Designing a minibinder for a probable chorismate pyruvate-lyase

How does a small protein grip a surface that is both oily and charged? This site on a probable chorismate pyruvate-lyase from Gammaproteobacteria sets tryptophans and leucines among arginines, beside an exposed strand edge. A binder has to cover nonpolar groups while leaving charges and backbone polar groups with partners or water.

The target sequence: MSEPPRTPHRWLDPRRSGLQGAPPRLREWLCHSGSLSHRLERCPGPFRVRLLRQGLVRPSREEARFLALRNGQWAWVRESLLEVGGNPWVFARSVIPVRSRQGPLRRLPRLGHQPLGELLFGDGGSRQSLEVCRLRPGDPLLQGMPDPPPQPVWCRRSGFRRHGCRLLVLEAFLPGFGGAVR

The starting minibinder: HTMKLFKVKIVIKDGGKETTFDFLELIPDADDEQVEMVFLILDVMDKVSKELGEEFEIWFDFDGNTMEATIIDKKTGKTVKVEIDIIELKN

Predicted starting complex, target first:
């Protein structure tokens, strides 16, 4: 199958019915208003960002709509695993529109294995929206993972604004996730 | 603002077939050569995309001094390797 139409994901407000079926422990993490990377750093065990791939893509129709992009615009995409104690806990995908040589894109190739959170929150960036979705096995959003989970996973999608640019950050909580509620 | 002139050669290797794109690009000088290369490639990819008329993604490997990439045709899922050679032209 070369490129069939995709059913849009059901992105829901976690303050309404969006968290139905999520484990209570995970609900707090899905709704965490601060930097997920910073919170993961406080968990027991060494925290590491493992960069999987980065590149230039034309975002999916769903992503383009979220970012209010015209058809055919490029975005810088970065996909990584957030690991604690050597175990992958979160798959992260960021989608940053390429509009000019200015703004957050100037820093992204230099991040390497550093967490994205400092770019998003450090200089007055703010989360503008937060939505959650349960992803089925084989979901295209997880295609960048070397070992995609064979079971459904919970995911959140955040909209950020930084330096006049709207960004999309997706964070999928993997089966090995062991974060504590505190 | 200082400008740098680059010769950019992109070789797409698909089985035994090679497709080559050659460009000359002027880029404003930046503090970071990797940033310069990203914007240079963006300019080139806009041109290549128009020439090919295809929907594709390009994923970069910045490891070491080699600029390699993988192009994925979104319509077919086919992947091909890409070599990107960038030479700054001085004088």
């Amino acid at each position: 199958m070369s490129e069939p139409p995709r059913t849009p994901h059901r992105w829901l407000d976690p303050r309404r019915s969006g968290l139905q079926g999520a484990p209570p422990r995970l609900r707090e993490w899905l709704c965490h208003s601060g930097s997920l990377s910073h919170r993961l750093e406080r968990c027991p065990g060494p925290f590491r960002v493992r960069l999987l791939r980065q590149g230039l893509v034309r975002p999916s129709r769903e992503e383009a709509r979220f970012l209010a992009l015209r058809n055919g615009q490029w975005a810088w995409v970065r996909e990584s695993l957030l690991e604690v104690g050597g175990n992958p806990w979160v798959f992260a995908r960021s989608v940053i529109p390429v509009r000019s040589r200015q703004g957050p894109l100037r820093r992204l190739p230099r991040l390497g294995h550093q967490p994205l959170g400092e770019l998003l929150f450090g200089d007055g960036g703010s989360r503008q929206s937060l939505e959650v979705c349960r992803l089925r096995p084989g979901d295209p959003l997880l295609q960048g993972m070397p070992d995609p989970p064979p079971q459904p996973v919970w995911c959140r999608r955040s909209g950020f604004r930084r330096h006049g640019c709207r960004l999309l950050v997706l964070e999928a909580f993997l089966p090995g996730f062991g974060g504590a509620v505190r | 603002h200082t400008m740098k002139l680059f010769k950019v050669k992109i070789v797409i290797k698909d089985g035994g077939k090679e497709t080559t794109f050659d460009f000359l690009e002027l880029i404003p000088d930046a503090d970071d050569e990797q940033v310069e290369m990203v914007f240079l490639i963006l300019d080139v990819m806009d041109k290549v995309s128009k020439e090919l008329g295809e929907e594709f993604e390009i994923w970069f490997d910045f490891d070491g001094n080699t600029m390699e990439a993988t192009i994925i045709d979104k319509k077919t899922g086919k992947t091909v390797k890409v070599e990107i050679d960038i030479i700054e032209l001085k004088n």

Every structure here is computed, and each change in binding reflects how a prediction model rates that variant's interface, with nothing measured.

At the start, the binder's first helix lies against the target's Leu56, Trp74, Val98 and Leu105, and its third strand forms backbone hydrogen bonds with the target's Gln54 and Leu56. Each step makes mutations in the template, the best binder so far, and is compared with it. Only an improvement replaces the template.

1. What happens if we change serine 49 to glutamate, in the first helix? The mutation is predicted to be tolerated, with no real gain. Serine only grazes the target's Arg58 and Trp74, whereas glutamate forms a salt bridge with Arg58. Meanwhile the binder's Asp32 loses its bridge to the target's Arg110, so one ion pair may simply offset another.

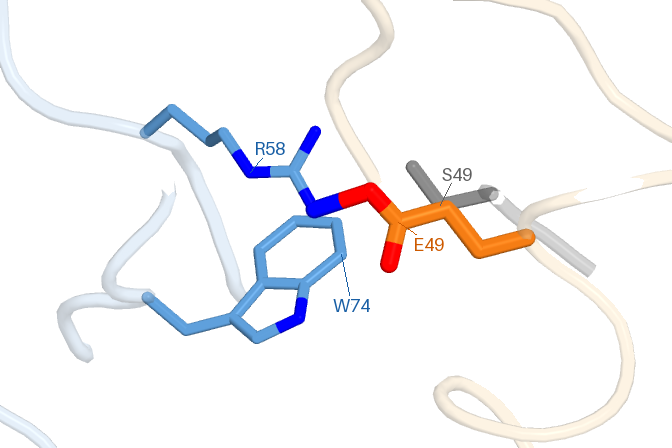
Serine 49 to glutamate beside the target's Arg58 and Trp74, with the old side chain gray, the new one orange and target residues blue. These views use one predicted model apiece and draw its polar contacts as dashes; only those that persist from model to model count as bonds in the text.

2. How about glutamate 57 to tyrosine with tryptophan 59 to tyrosine, both in the third strand? This pair is predicted to be severely damaging. Glu57 rests on the target's Val57, and Trp59 spreads over its Arg53, Gln54, Gly55, Val57 and Val77. The variant cannot be placed reliably. Tyrosine may be too small to replace that broad indole, but either mutation could be responsible.

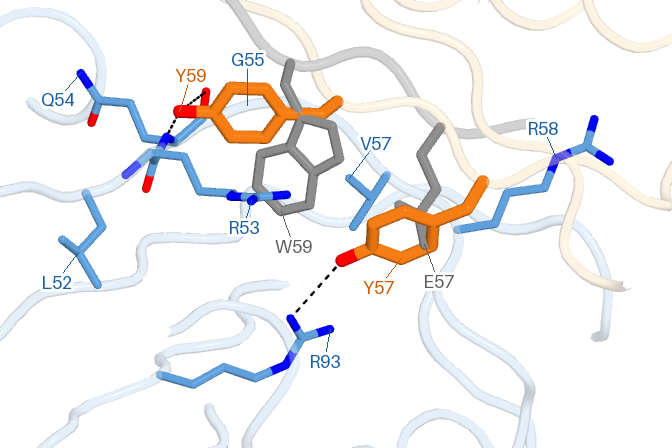
Glutamate 57 and tryptophan 59, each to tyrosine, near the target's Arg53, Gln54, Gly55 and Val57.

3. Suppose we change valine 38 to isoleucine and leucine 42 to alanine, in the first helix? The pair is predicted to be advantageous and becomes the template. Valine has no lasting contact, while isoleucine reaches the target's Trp76 and Leu105. Ala42 keeps leucine's contact with the target's Leu56, gives up Val98, and meets Trp74, adding a hydrogen bond through its own backbone. Redistributing the bulk plausibly seats the helix better, though this step cannot divide the credit.

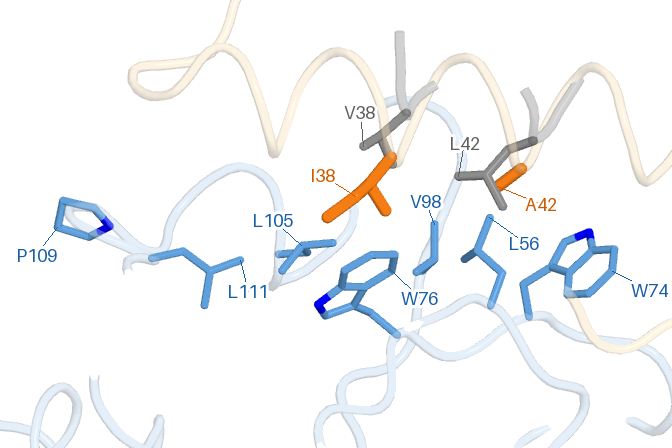
Valine 38 to isoleucine and leucine 42 to alanine, with the target's Leu56, Trp74, Trp76 and Leu105.

4. What does isoleucine 38 to leucine do? It is predicted to be damaging. Leucine keeps the contact with the target's Trp76 but loses Leu105. The side chains are isomers, so the likely issue is shape: isoleucine branches nearer the backbone and presents its carbons differently.

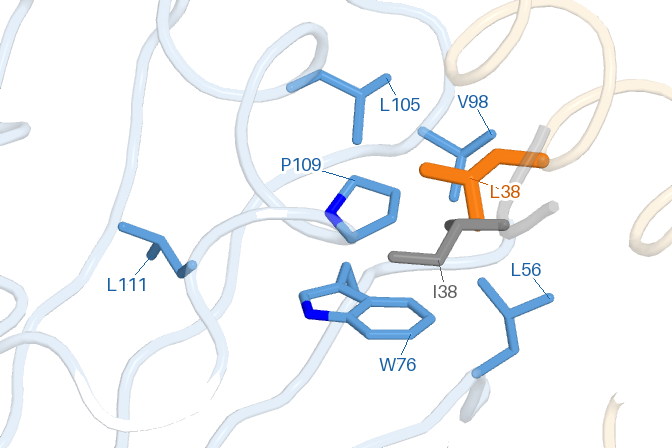
Isoleucine 38 to leucine beside the target's Trp76 and Leu105.

5. And isoleucine 38 to valine, with Ala42 still in place? This too is predicted to be damaging. Valine touches the target's Trp76 but not Leu105, and the binder's Ile58 loses contact with the target's Trp74. Valine shares isoleucine's branching, so length appears to matter as well. This reversal isolates a contribution from Ile38.

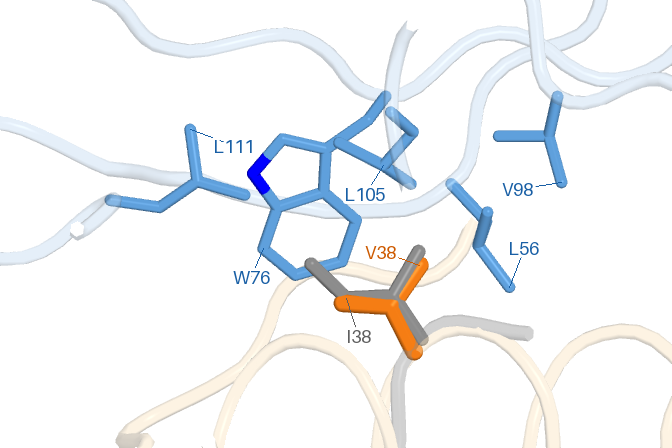
Isoleucine 38 to valine, with the target's Trp76, Val98 and Leu105.

6. What follows from isoleucine 38 to tyrosine with phenylalanine 39 to glutamate? The prediction is that they are highly damaging. Tyr38 keeps the target's Trp76 but trades Leu105 for Pro109. Glu39 forms a salt bridge with the target's Arg101, abandoning phenylalanine's contacts with Val98, Leu105 and Arg106. The binder moves, Ala42 leaves the target's Trp74, and the binder's Asp43 loses its own bridge to Arg101. The new ion pair seems poor compensation for the disrupted nonpolar fit.

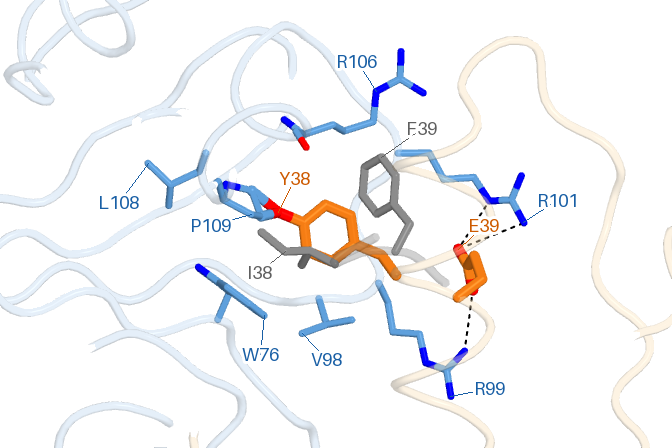
Isoleucine 38 to tyrosine and phenylalanine 39 to glutamate, near the target's Trp76, Arg101 and Pro109.

7. Back on the third strand, what about glutamate 57 to asparagine? It is predicted to be advantageous, and we carry it forward. Asparagine retains the contact with the target's Val57 and adds a hydrogen bond to the backbone of its Arg58. A short amide can donate such a bond, as a carboxylate cannot, which may secure the strand. The binder's Lys74 and Asp32 also gain contact with the target's Arg58 and Arg110, respectively.

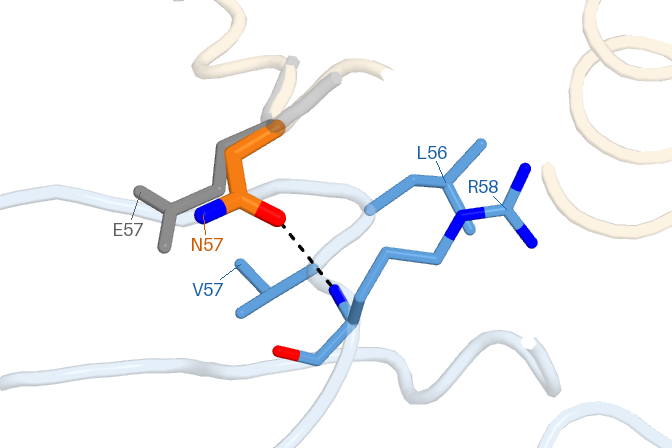
Glutamate 57 to asparagine alongside the target's Leu56, Val57 and Arg58.

8. What if we combine alanine 30 to tyrosine, phenylalanine 60 to tryptophan and phenylalanine 62 to tyrosine? Together they are predicted to be tolerated, leaving the template unchanged. In the loops, Tyr30 leans on the target's Arg106, which alanine only brushes, while Tyr62 lets go of the target's Gln54. On the strand, Trp60 preserves the backbone bond to Gln54 and the contacts with the target's Gly55, Leu56 and Trp76. The larger ring apparently finds nothing new.

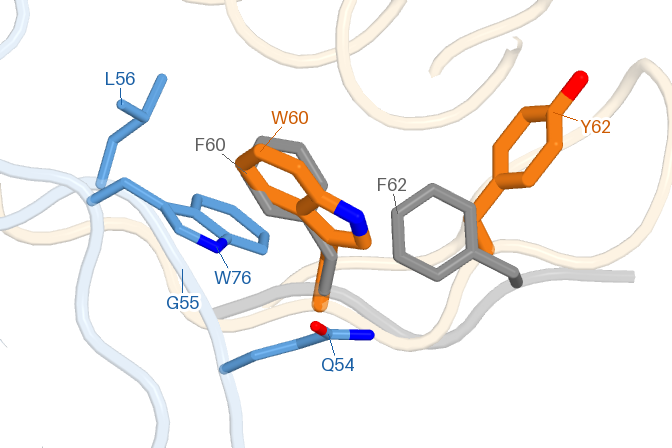
Phenylalanine 60 to tryptophan and phenylalanine 62 to tyrosine, with the target's Gln54, Gly55, Leu56 and Trp76.

9. How does the binder fare with aspartate 32 to lysine and asparagine 57 to tyrosine? The combination is predicted to be very damaging. The loop's Asp32 lies against the target's Arg110 and hydrogen-bonds to its backbone, whereas lysine merely skims Arg106 and Arg107. Tyr57 keeps the target's Val57 but loses the bond to its Arg58. Lost hydrogen bonds and a positive charge among arginines could both contribute, despite new salt bridges from the binder's Glu36.

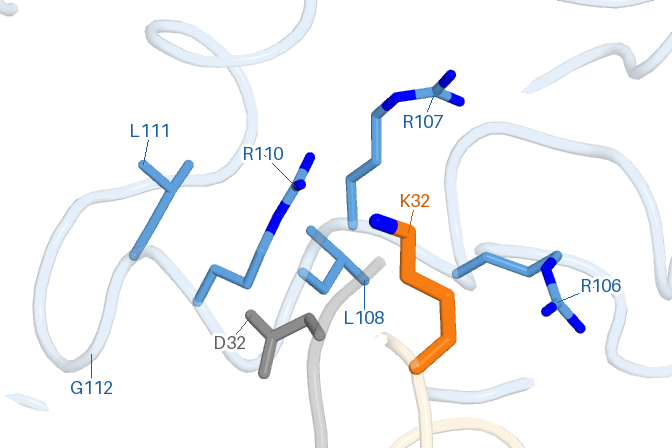
Aspartate 32 to lysine near the target's Arg106, Arg107 and Arg110.

10. Does changing lysine 74 to aspartate, in a binder loop, make a difference? It is predicted to be tolerated, with essentially no change. Lysine lies against the target's Arg58, while aspartate finds no regular partner. Opposite charge does not guarantee a salt bridge, and the shorter side chain may simply fall short.

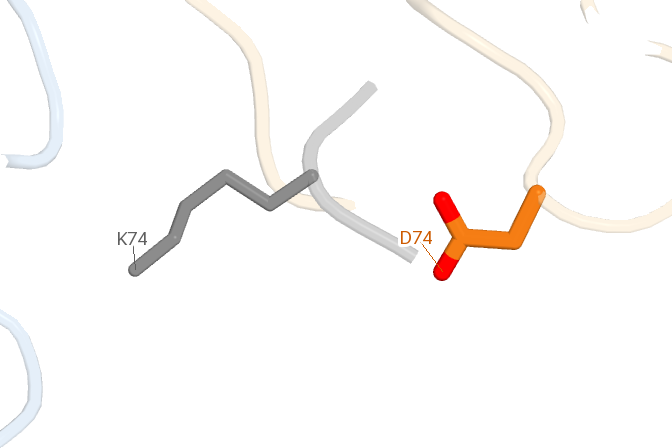
Lysine 74 to aspartate, with the old binder laid onto the new pose and no target residue near enough to draw.

11. Then what of lysine 74 to arginine? Again the mutation is predicted to be tolerated and no more. Arginine touches the target's Arg58 just as lysine does. Since either charge serves about equally, this position probably contributes little.

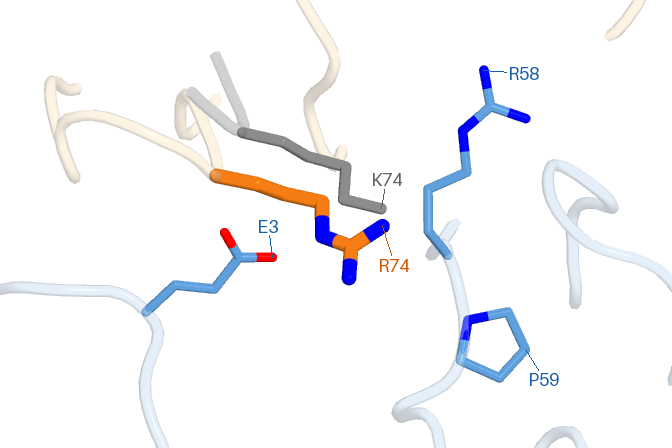
Lysine 74 to arginine near the target's Glu3, Arg58 and Pro59.

12. Where does phenylalanine 39 to leucine take us? This helix mutation is predicted to be tolerated, without improving on the template. Leucine keeps the target's Arg106 but loses Val98 and Leu105. The contacts do not explain why that costs so little, but an aromatic ring seems optional here.

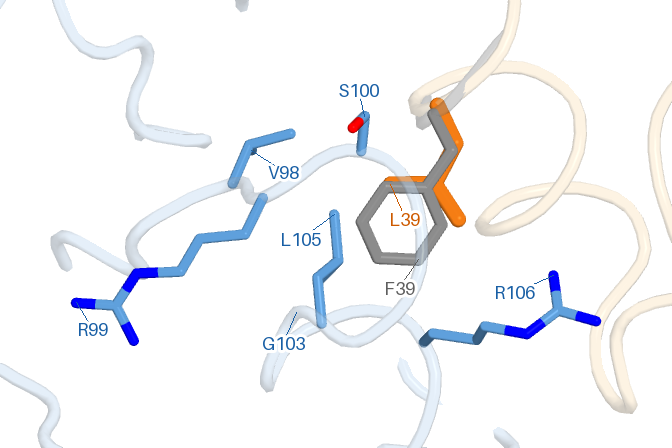
Phenylalanine 39 to leucine, with the target's Val98, Leu105 and Arg106.

13. What comes of aspartate 32 to phenylalanine with aspartate 46 to leucine? They are predicted to be strongly damaging. Phe32 loses aspartate's hold on the target's Arg110. In the helix, Asp46 forms a salt bridge with the target's Arg58 and a hydrogen bond with its Trp74. Leucine still touches Trp74 but can make neither bond, and the binder settles differently. Lost polar pairing is a likely cause, though we cannot say which position matters more.

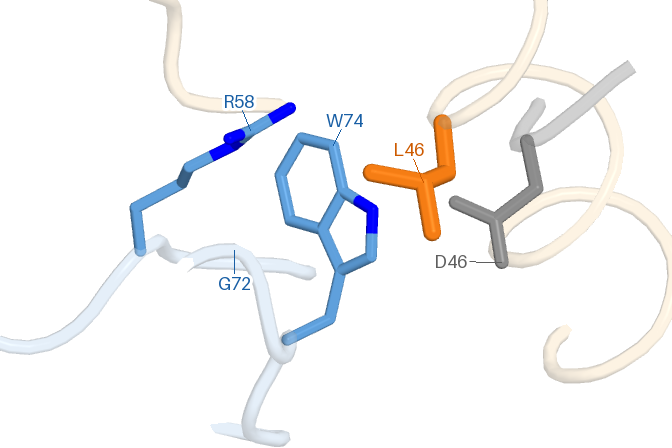
Aspartate 46 to leucine beside the target's Arg58, Gly72 and Trp74.

14. What should we expect from leucine 26 to alanine, serine 49 to arginine and phenylalanine 56 to threonine? The trio is predicted to be severely damaging. In the template, the backbone of Leu26, on the second strand, bonds to the target's Arg101, while Ser49 and Phe56 sit at the fringe near the target's Arg58. The variant has no dependable placement, so any cause is conjecture: Arg49 might repel Arg58, or the smaller side chains might loosen the binder's fold.

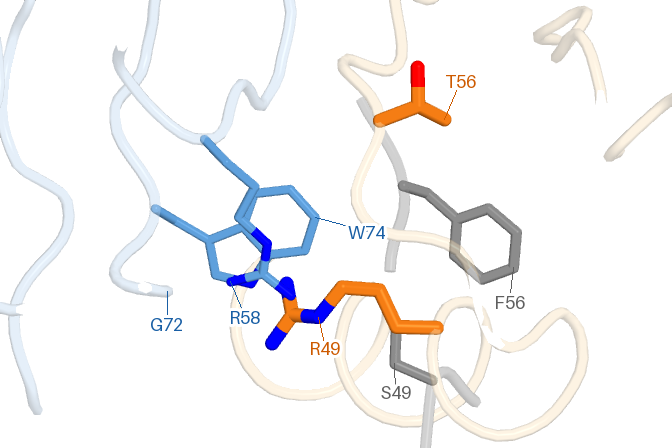
Serine 49 to arginine and phenylalanine 56 to threonine, laid onto the earlier design's pose near the target's Arg58 and Trp74.

15. Now, what about leucine 26 to isoleucine, aspartate 31 to asparagine and phenylalanine 56 to tyrosine? These are predicted to be tolerated, and the template stays. Ile26 loses the backbone bond to the target's Arg101, suggesting that it is dispensable. The loop's Asn31 and the third strand's Tyr56 remain as peripheral as their predecessors, and each substitution roughly preserves size.

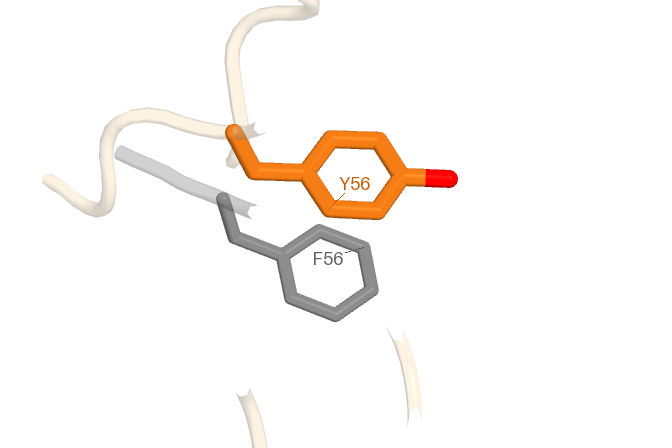
Phenylalanine 56 to tyrosine, with no target residue within drawing range.

16. What does phenylalanine 56 to glutamine do alone? It is predicted to be highly damaging. Both side chains only skim the target's Arg58 and Trp74, so their direct contacts offer no explanation. Tyrosine is accepted here, while glutamine and threonine appear in much poorer variants, suggesting that the ring supports the binder's own structure.

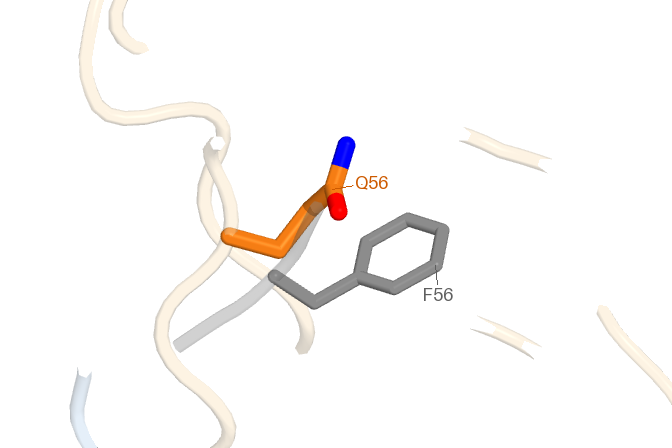
Phenylalanine 56 to glutamine, with no target residue close enough to appear.

17. How does isoleucine 41 to arginine turn out, in the first helix? The mutation is predicted to be severely damaging. Isoleucine rests against the target's Leu56, and with arginine the model finds no convincing arrangement of the complex. A long, charged side chain probably suits this nonpolar contact badly, especially on an arginine-rich surface.

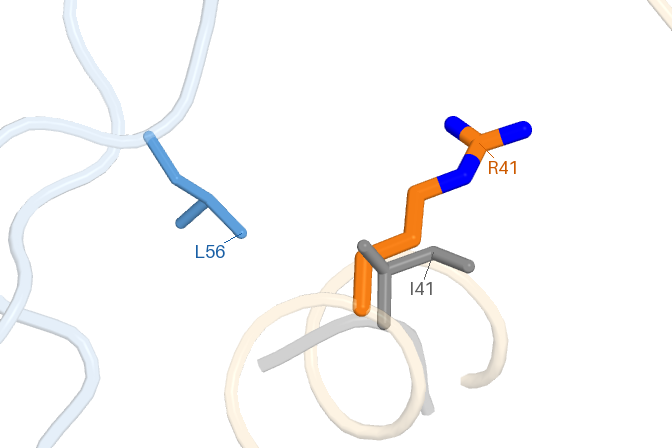
Isoleucine 41 to arginine next to the target's Leu56.

18. What happens with histidine 1 to methionine, glutamate 36 to aspartate and aspartate 43 to glutamate? The set is predicted to be advantageous and becomes the template. None of the new residues holds a lasting target contact, and helix position 43 actually gives up its salt bridge to the target's Arg101. Instead, the binder's Ala30 meets Arg101, and the backbones of Ala30 and Asp31 bond to the target's Arg106. The benefit may come indirectly through that loop, and no single mutation can claim it.

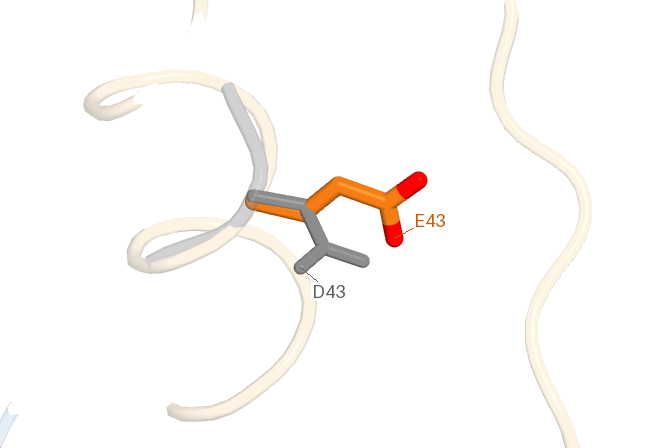
Aspartate 43 to glutamate, with the old binder laid onto the new pose and no target residue near enough to show.

The best design carries Met1, Asp36, Ile38, Ala42, Glu43 and Asn57. It has a confidently modelled interface and is predicted to bind far better than the start.

Its sequence: MTMKLFKVKIVIKDGGKETTFDFLELIPDADDEQVDMIFLIAEVMDKVSKELGEEFNIWFDFDGNTMEATIIDKKTGKTVKVEIDIIELKN

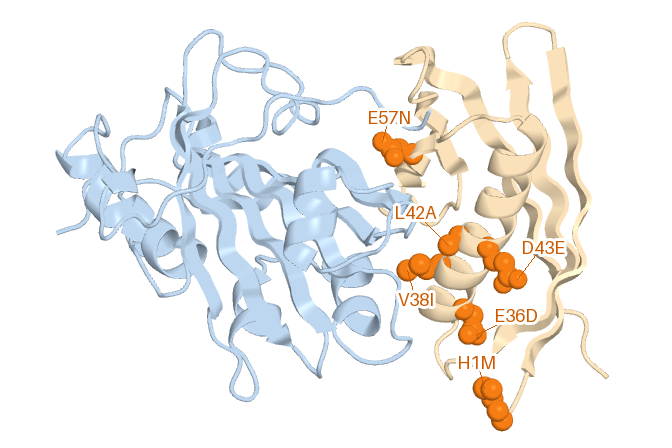
The final complex, with the target pale blue, the binder pale orange and side chains that differ from the start as orange spheres.

So what does this target want? The predictions favor a closely fitted nonpolar helix face: isoleucine at binder position 38 against the target's Trp76 and Leu105, Ile41 against its Leu56, and a small Ala42 beside its Trp74, although alanine is never tested alone. Binder position 39 accepts phenylalanine or leucine.

Along the target's strand edge, they favor backbone pairing from the binder's Ile58 and Phe60, with asparagine at 57 and an aromatic ring at 60. The binder's Trp59 is worth keeping, as are Asp32 and Asp46 facing the target's Arg110 and Arg58, though the evidence for these comes from combined mutations. Binder position 56 appears to need an aromatic ring despite its slight contact.

The predictions argue against arginine at binder position 41, glutamine at 56, and leucine or valine at 38, and less directly against tyrosine at 38 or 57. Charge changes at binder positions 49 and 74 bring no predicted gain, so an arginine-rich target does not reward every added acid.